The target, an SMI1/KNR4 family protein from Eubacteriales: MWNKKLQEIKKMNAIFGEEINDGATEKDIQRFLEEIGDVISEEYLHPYINVLKRVNGLEFNGFILYGIDSTLLNNEPKQPINGFIDNNRVWHENEWQRKYIFFGDSNTSWYTYDLLTNKYYELDKPSGEIVDEFDNIDLLVDKLFGDALQ

The starting design, an 80-residue minibinder: MLKKVKEWKTSEEIKEAWIEMMRLRAKLRSGELTEEEKRAVLEIANDPDLAEFMENLYKRDRKQYARLYNNLYYLVDKLV

Computed backbone of the complex, before any changes:
Amino acid sequence: MWNKKLQEIKKMNAIFGEEINDGATEKDIQRFLEEIGDVISEEYLHPYINVLKRVNGLEFNGFILYGIDSTLLNNEPKQPINGFIDNNRVWHENEWQRKYIFFGDSNTSWYTYDLLTNKYYELDKPSGEIVDEFDNIDLLVDKLFGDALQ
Amino acid sequence: MLKKVKEWKTSEEIKEAWIEMMRLRAKLRSGELTEEEKRAVLEIANDPDLAEFMENLYKRDRKQYARLYNNLYYLVDKLV
């Protein structure tokens, strides 16, 4: 699903002499889970971890999929990483945003999981109104990559 | 060849514009952006019609707005 769009983004970056990030290593993931600790239950992170194993963060046309924060990585990434932990801390400064896990954003949208409804949502930035809804992270990521490519 | 704001009429023309801006971003990163290319970007940035164009694009097609905005203001921020 989103694997095809990821390859399209990779191709376009290559035309411009740029590379996308590799998947996160098992060591990177372990450090990530240790740093999160008690803030987010690991079971909510499993689908996202599978995405990270394929690509550790991505930015294209201002559409951002968060990755494991750079301070937790052993090796320098090919593309600068917008960190999952740092961005969630920033967004959670607003009370209404604390029910969401944020996986990415653009100028116009947040890409999230709602802890209360157990659904993935694209939210309007800044109002928080639901723009679209998804049953799983793969559909959310596919939408994010599609928005970047169209 | 970066076209001017008044030439951005169709969705296809707007896509062509941000694709060209992506090419210019790559040249900027490699130090190969020419003075003529810099002037073309700044001419768009200073176009009196830009603000209204972007406002209308936001209303019409928010995703196209996001893609165009990102590429244009990346270049503008680096050149100013």

The site combined exposed aromatic residues with acidic ones. The binder's first helix lay against target Phe16, Phe60 and Asn61 and formed a salt bridge with Glu18. Its fourth helix covered target Asn61, Gly62 and Phe63 and reached Glu122, Asp124, Asp147 and the C-terminal Gln150.

All structures and binding effects described here came from computation, not measurement. Each mutant was built on the best design so far, called the incumbent, and compared with it. Every mutation was in the binder.

## Mutant 1: positions 62, 67 and 71

With the incumbent as the baseline, Arg62→Ile, Arg67→Lys and Asn71→Arg together lowered predicted affinity. Arg62 had paired with target Asp124, Arg67 had hydrogen-bonded to the backbone of target Asp147 and Gln150, and Asn71 had bonded to target Asn61. Isoleucine cannot form a salt bridge, but the mutant could not be placed reliably, and no single mutation could be blamed.

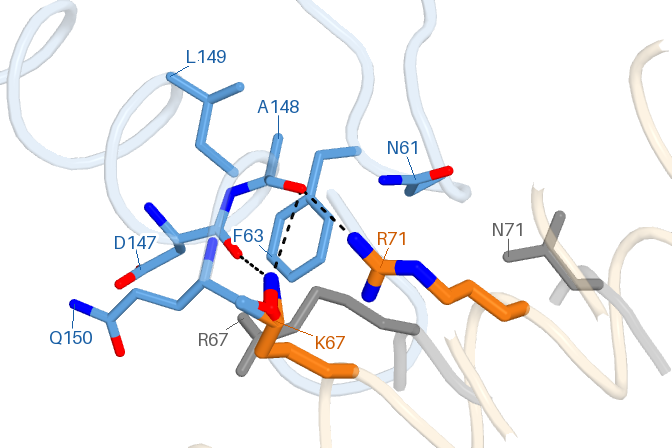
Arg67→Lys and Asn71→Arg near target Asn61, Phe63 and Asp147, with old side chains gray, new ones orange and target residues blue. These views use one predicted model apiece and draw its polar contacts as dashes; the text follows the consensus of the predictions, so the two can differ.

## Mutant 2: position 25

Arg25→Tyr gave a binder modelled as looser than the incumbent. Arg25 had only grazed target Glu59, and the tyrosine mutant had no dependable pose. So faint a contact explained little, though a positive charge may suit this acidic neighbor better than an aromatic ring.

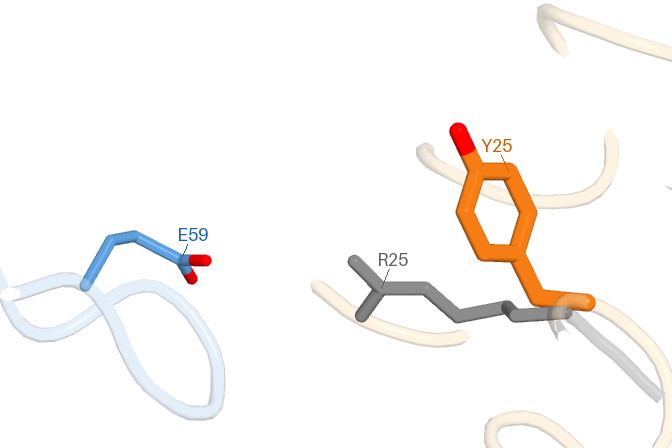
Arg25→Tyr beside target Glu59, with the mutant laid onto the incumbent's pose.

## Mutant 3: positions 29 and 66

As far as binding went, Arg29→Gln with Ala66→Phe was predicted to be detrimental. Arg29 had formed the salt bridge with target Glu18, and Ala66 had rested against target Phe63. The mutant's placement was uncertain; lost charge, added bulk or both could have been responsible.

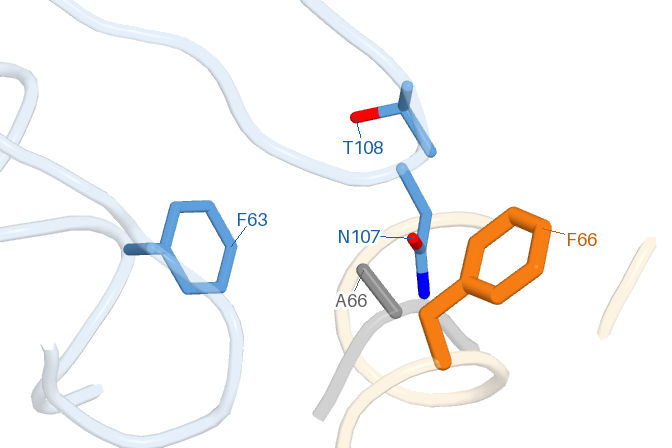
Ala66→Phe near target Phe63, Asn107 and Thr108.

## Mutant 4: position 26

Relative to the incumbent, Ala26→Asn reduced computed affinity. The alanine's methyl group had sat against target Phe16. No convincing complex emerged, but a larger, polar amide plausibly fitted poorly against that ring.

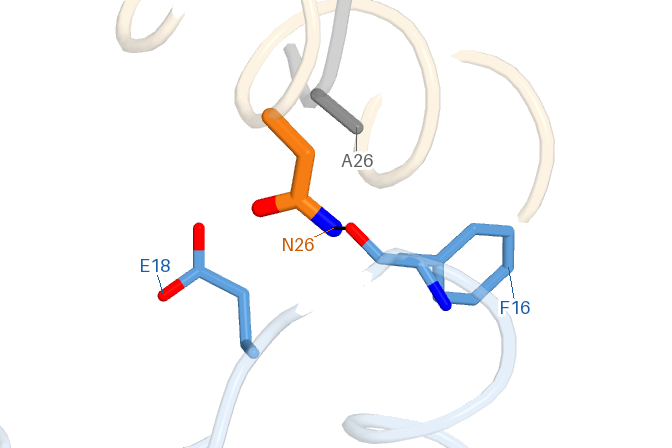
Ala26→Asn near target Phe16 and Glu18.

## Mutant 5: position 71

Asn71→Glu left the binder likely looser than the incumbent, according to the prediction. Asn71 had hydrogen-bonded to target Asn61, and the new contacts could not be established. An amide both donates and accepts hydrogen bonds, whereas the longer, charged glutamate only accepts, so the pairing may have been spoiled.

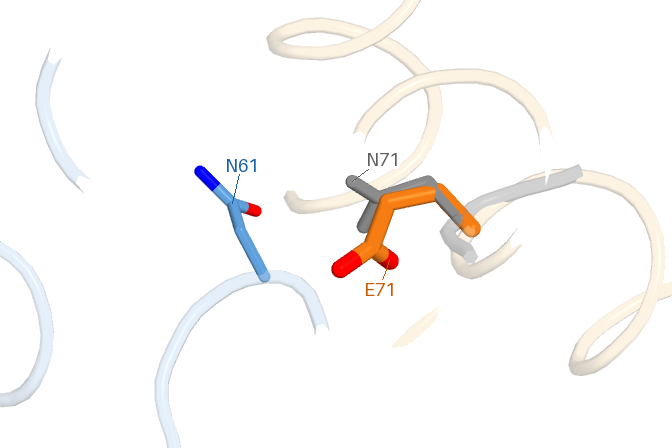
Asn71→Glu beside target Asn61, with the mutant superimposed on the incumbent's pose.

## Mutant 6: position 29

For binding, Arg29→Glu was computed to be unfavorable. It put a negative charge where arginine had paired with target Glu18. Although the pose was unreliable, trading attraction for repulsion was a natural explanation.

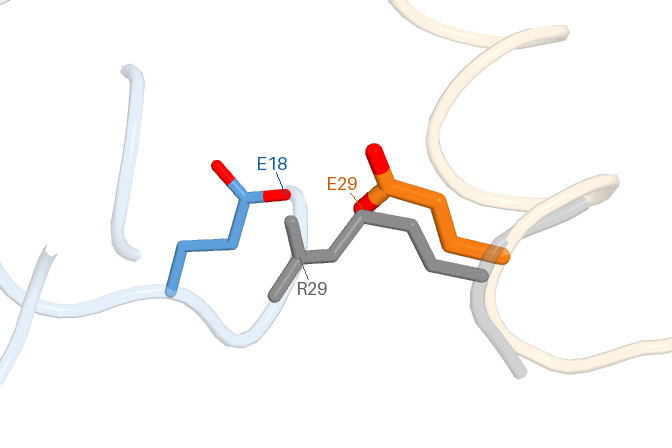
Arg29→Glu beside target Glu18.

## Mutant 7: positions 23, 63 and 66

Against the incumbent, Arg23→Trp, Lys63→Gly and Ala66→Gln jointly lowered predicted affinity. Arg23 had leaned on target Phe16, and Ala66 on target Phe63. Binder Lys63 had bridged to target Glu122 and Asp147 and hydrogen-bonded to Ser109, none of which glycine could reproduce. That loss was a suspect, but the mutant's position was unresolved and the three effects were inseparable.

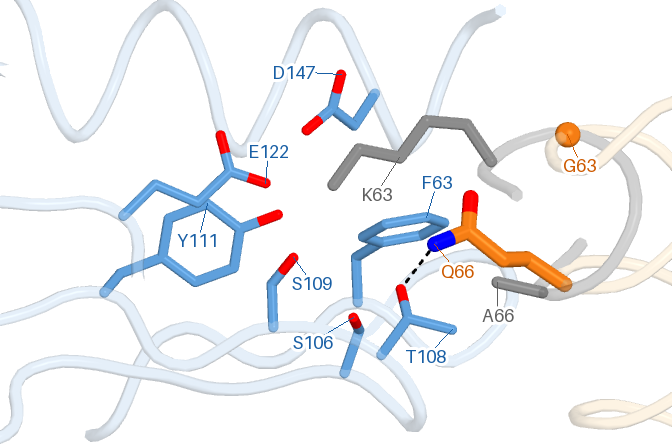
Ala66→Gln and Lys63→Gly near target Phe63, Ser109, Glu122 and Asp147.

## Mutant 8: positions 62, 66 and 67

Arg62→Asn, Ala66→Leu and Arg67→His produced a binder expected to hold less tightly than the incumbent. The combination removed the charge facing target Asp124, added bulk beside target Phe63 and shortened the side chain that had reached the target's C-terminus. Without a trustworthy pose, any of these remained a possible cause.

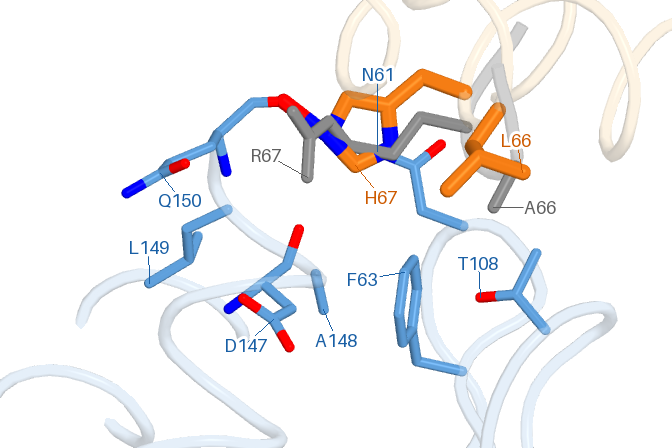
Arg67→His and Ala66→Leu near target Asn61, Phe63, Asp147 and Gln150.

## Mutant 9: position 67

In binding terms, Arg67→Tyr was modelled as detrimental. Arg67 had lain along target Asn61, Phe63, Ala148 and Gln150 while hydrogen-bonding to the target's backbone. The mutant was not placed with confidence, but a rigid ring probably could not match arginine's combination of reach, flexibility and positive charge.

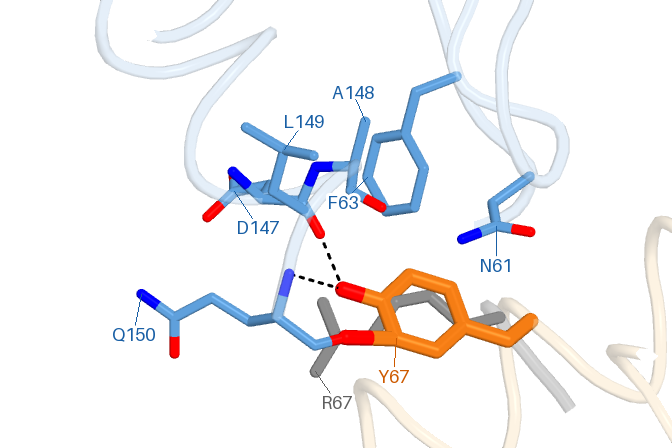
Arg67→Tyr near target Asn61, Phe63, Asp147 and Gln150.

## Mutant 10: positions 26 and 66

Compared with the incumbent, Ala26→Leu with Ala66→Ile decreased predicted affinity. The alanines had touched target Phe16 and Phe63, respectively. Larger hydrophobic groups can improve packing on aromatic rings, but only if there is room. No reliable pose resulted, and crowding at either position was a possible reason.

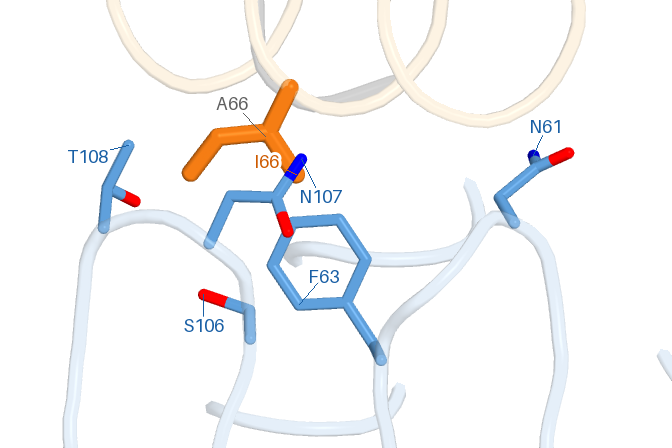
Ala66→Ile near target Phe63 and Thr108, with the mutant overlaid on the incumbent's pose.

## Mutant 11: positions 18 and 22

Trp18→Tyr with Met22→Gln gave a binder predicted to be far tighter, and it became the incumbent. Tyr18 kept tryptophan's packing on target Asn61 and added a hydrogen bond to the backbone of target Gln150. Gln22 lay against target Phe16 and Phe60 as methionine had, and binder Ala26 gained contact with target Glu18. Adding hydrogen-bonding capacity while preserving packing may have helped, though neither mutation could be credited alone.

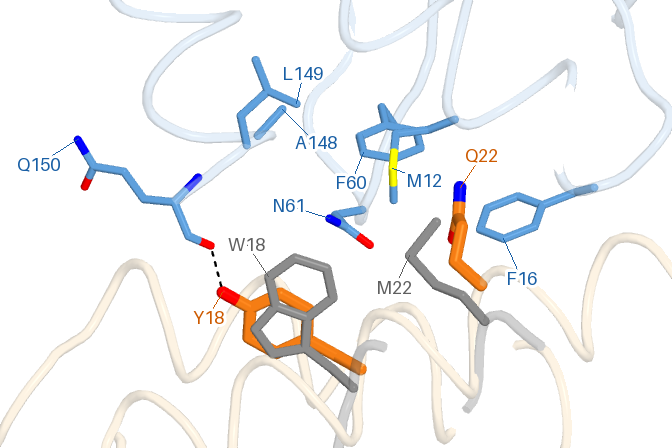
Met22→Gln and Trp18→Tyr near target Phe16, Phe60, Asn61 and Gln150.

## Mutant 12: positions 25, 55 and 78

As far as binding went, Arg25→Lys, Glu55→Ala and Lys78→Arg were together predicted to be beneficial, and all three were carried forward. Arg25 had by now formed a salt bridge with target Glu59, which lysine preserved. Positions 55 and 78 had no steady contact with the target before or after, so the contacts did not explain the gain.

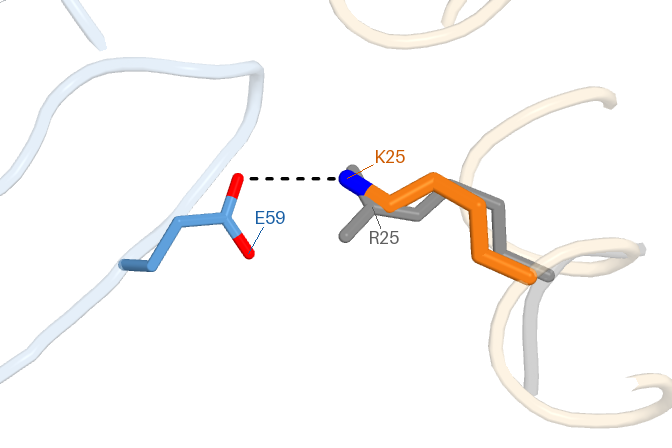
Arg25→Lys beside target Glu59.

## Mutant 13: positions 19, 23 and 67

With the incumbent as the baseline, Ile19→Met, Arg23→Tyr and Arg67→Gln sharply lowered computed affinity. Ile19 had packed against target Met12, whereas methionine only brushed it and nearby residues. Tyr23 stayed on target Phe16. Gln67 gave up packing on target Gln150 but added backbone hydrogen bonds to it and Ala148. Those bonds may have been outweighed by looser packing or the loss of positive charges; the causes were not separated.

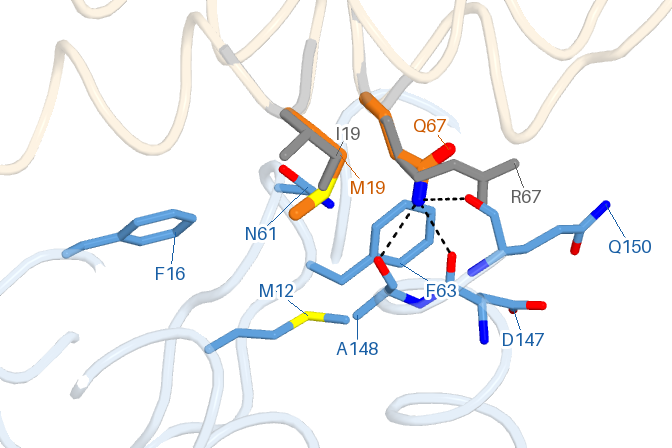
Arg67→Gln and Ile19→Met near target Met12, Phe63, Asp147 and Gln150.

## Mutant 14: position 70

Asn70→Gly yielded a binder modelled as much tighter, making it the new incumbent. Asn70 had pressed on target Asn61 and Gly62, while glycine only skimmed Gly62. Elsewhere, binder Arg29 gained contact with target Pro80, binder Tyr58 met target Thr108, and binder Lys63 recovered its hydrogen bond to target Ser109. Glycine usually destabilizes a helix, but here removing the side chain may have let the binder settle better over the target's loop.

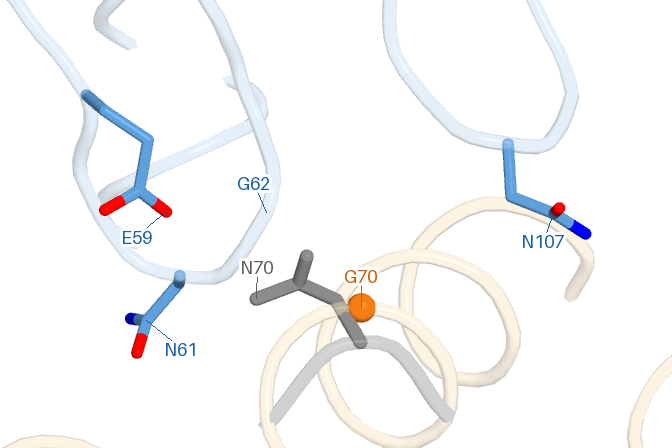
Asn70→Gly near target Asn61, Gly62 and Asn107.

## Mutant 15: position 66

For binding the target, Ala66→Pro was predicted to be highly detrimental. Proline kept alanine's contacts with target Phe63 and Thr108, but binder Lys63 lost its hold on target Phe63, Ser109 and Glu122. Proline lacks the backbone NH that a helix uses for hydrogen bonding, so it probably distorted the preceding turn, which carried that lysine.

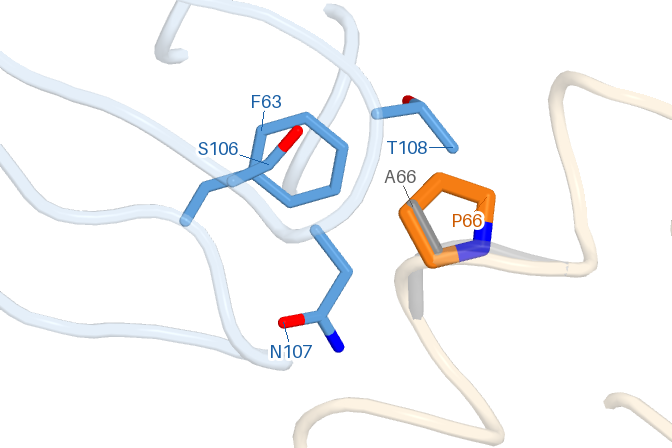
Ala66→Pro near target Phe63 and Thr108.

## Mutant 16: positions 26, 29 and 62

Relative to the incumbent, Ala26→Ser, Arg29→Ile and Arg62→Glu greatly reduced predicted affinity. Ala26 had touched target Phe16 and Glu18, while the arginines had paired with target Glu18 and Asp124. The complex could not be modelled confidently. Removing one positive charge and reversing another against an acidic surface was a plausible cause, although serine could also have contributed.

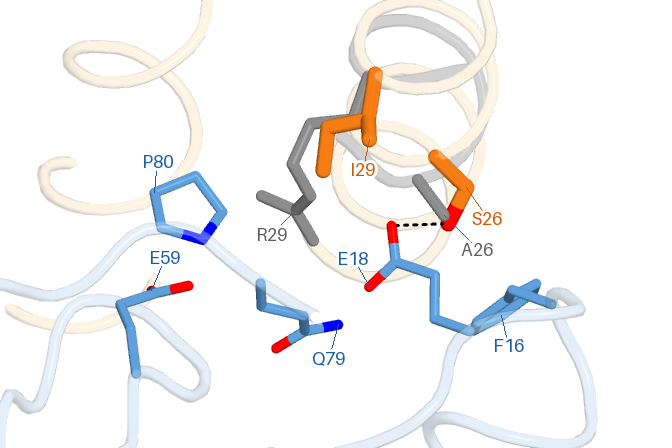
Ala26→Ser and Arg29→Ile near target Phe16, Glu18 and Pro80.

## Mutant 17: position 18

Tyr18→Arg made a binder computed to be looser than the incumbent. Arginine still lay against target Asn61 and hydrogen-bonded to it, but the bond to target Gln150 disappeared. Binder Ile19 left target Met12, and binder Gln22 left target Phe60 and exchanged its bond to the Asn61 backbone for one to the side chain. Tyrosine may therefore have helped position the whole first helix.

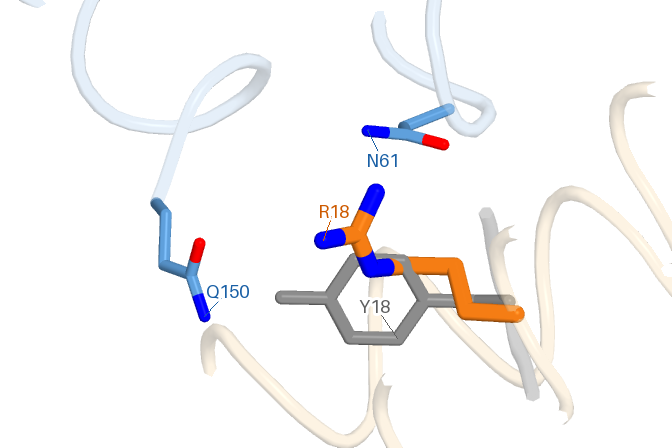
Tyr18→Arg near target Asn61 and Gln150.

## Mutant 18: position 71

As far as binding went, Asn71→Arg was predicted to be strongly detrimental. Arginine retained the packing and hydrogen bond with target Asn61 but lost asparagine's bond to the backbone of target Gly62. Binder Ile19, Gln22 and Arg29 also lost contacts with target Met12, Asn61 and Pro80, respectively, though Arg29 found the backbone of target Lys78. As with glutamate earlier, a long, charged side chain seemed a poor substitute for the short amide.

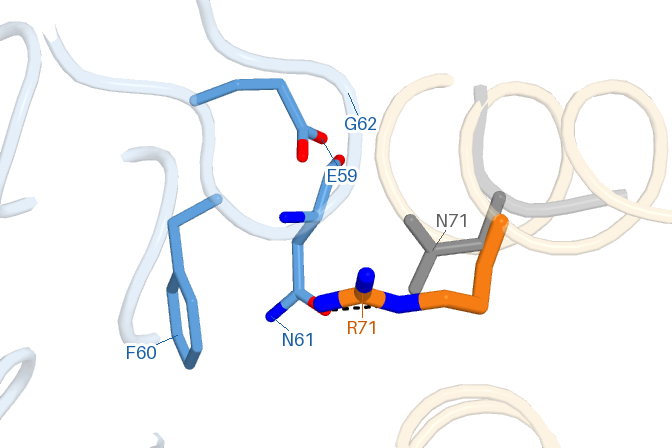
Asn71→Arg near target Asn61 and Gly62.

## The final design

The best design overall was mutant 14: MLKKVKEWKTSEEIKEAYIEMQRLKAKLRSGELTEEEKRAVLEIANDPDLAEFMANLYKRDRKQYARLYGNLYYLVDRLV

It carried Trp18→Tyr, Met22→Gln, Arg25→Lys, Glu55→Ala, Asn70→Gly and Lys78→Arg. Its interface was modelled with confidence, and its predicted binding was far better than that of the starting design.

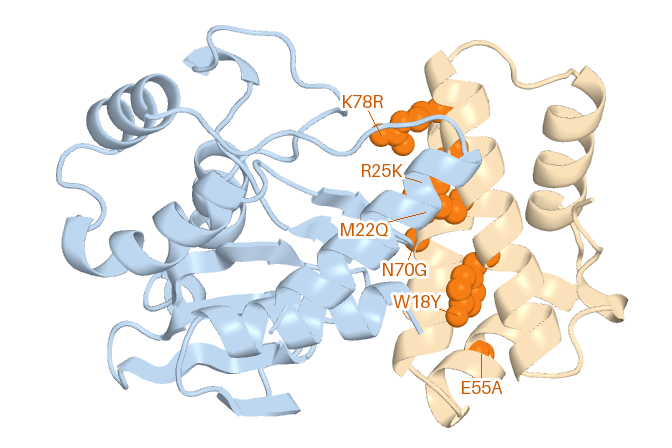
The final complex, with the target pale blue, the binder pale orange and side chains that differ from the start as orange spheres.

## What the target wanted from a binder

The predictions favored close packing and precise hydrogen bonds around target Asn61. The binder supplied these with tyrosine at 18, which also reached the target's C-terminal backbone, glutamine at 22 and asparagine at 71. Binder Ile19 and Arg23 added packing on target Met12 and Phe16.

They also favored positive side chains facing the target's acids: binder Lys25 at Glu59, Arg29 at Glu18, Arg62 at Asp124, and Lys63 at Glu122 and Asp147. Binder Arg67 combined packing on target Phe63 with a bond to the Asp147 backbone. The evidence was more direct at 25, 29 and 67 than at 62 and 63, which changed only alongside other positions.

Small residues were preferred at the close approaches: alanine at binder positions 26 and 66, opposite target Phe16 and Phe63, and glycine at 70, over target Gly62. The predictions argued against enlarging these positions, putting proline at 66, removing or reversing the interface's positive charges, and placing long, charged side chains at 18 or 71.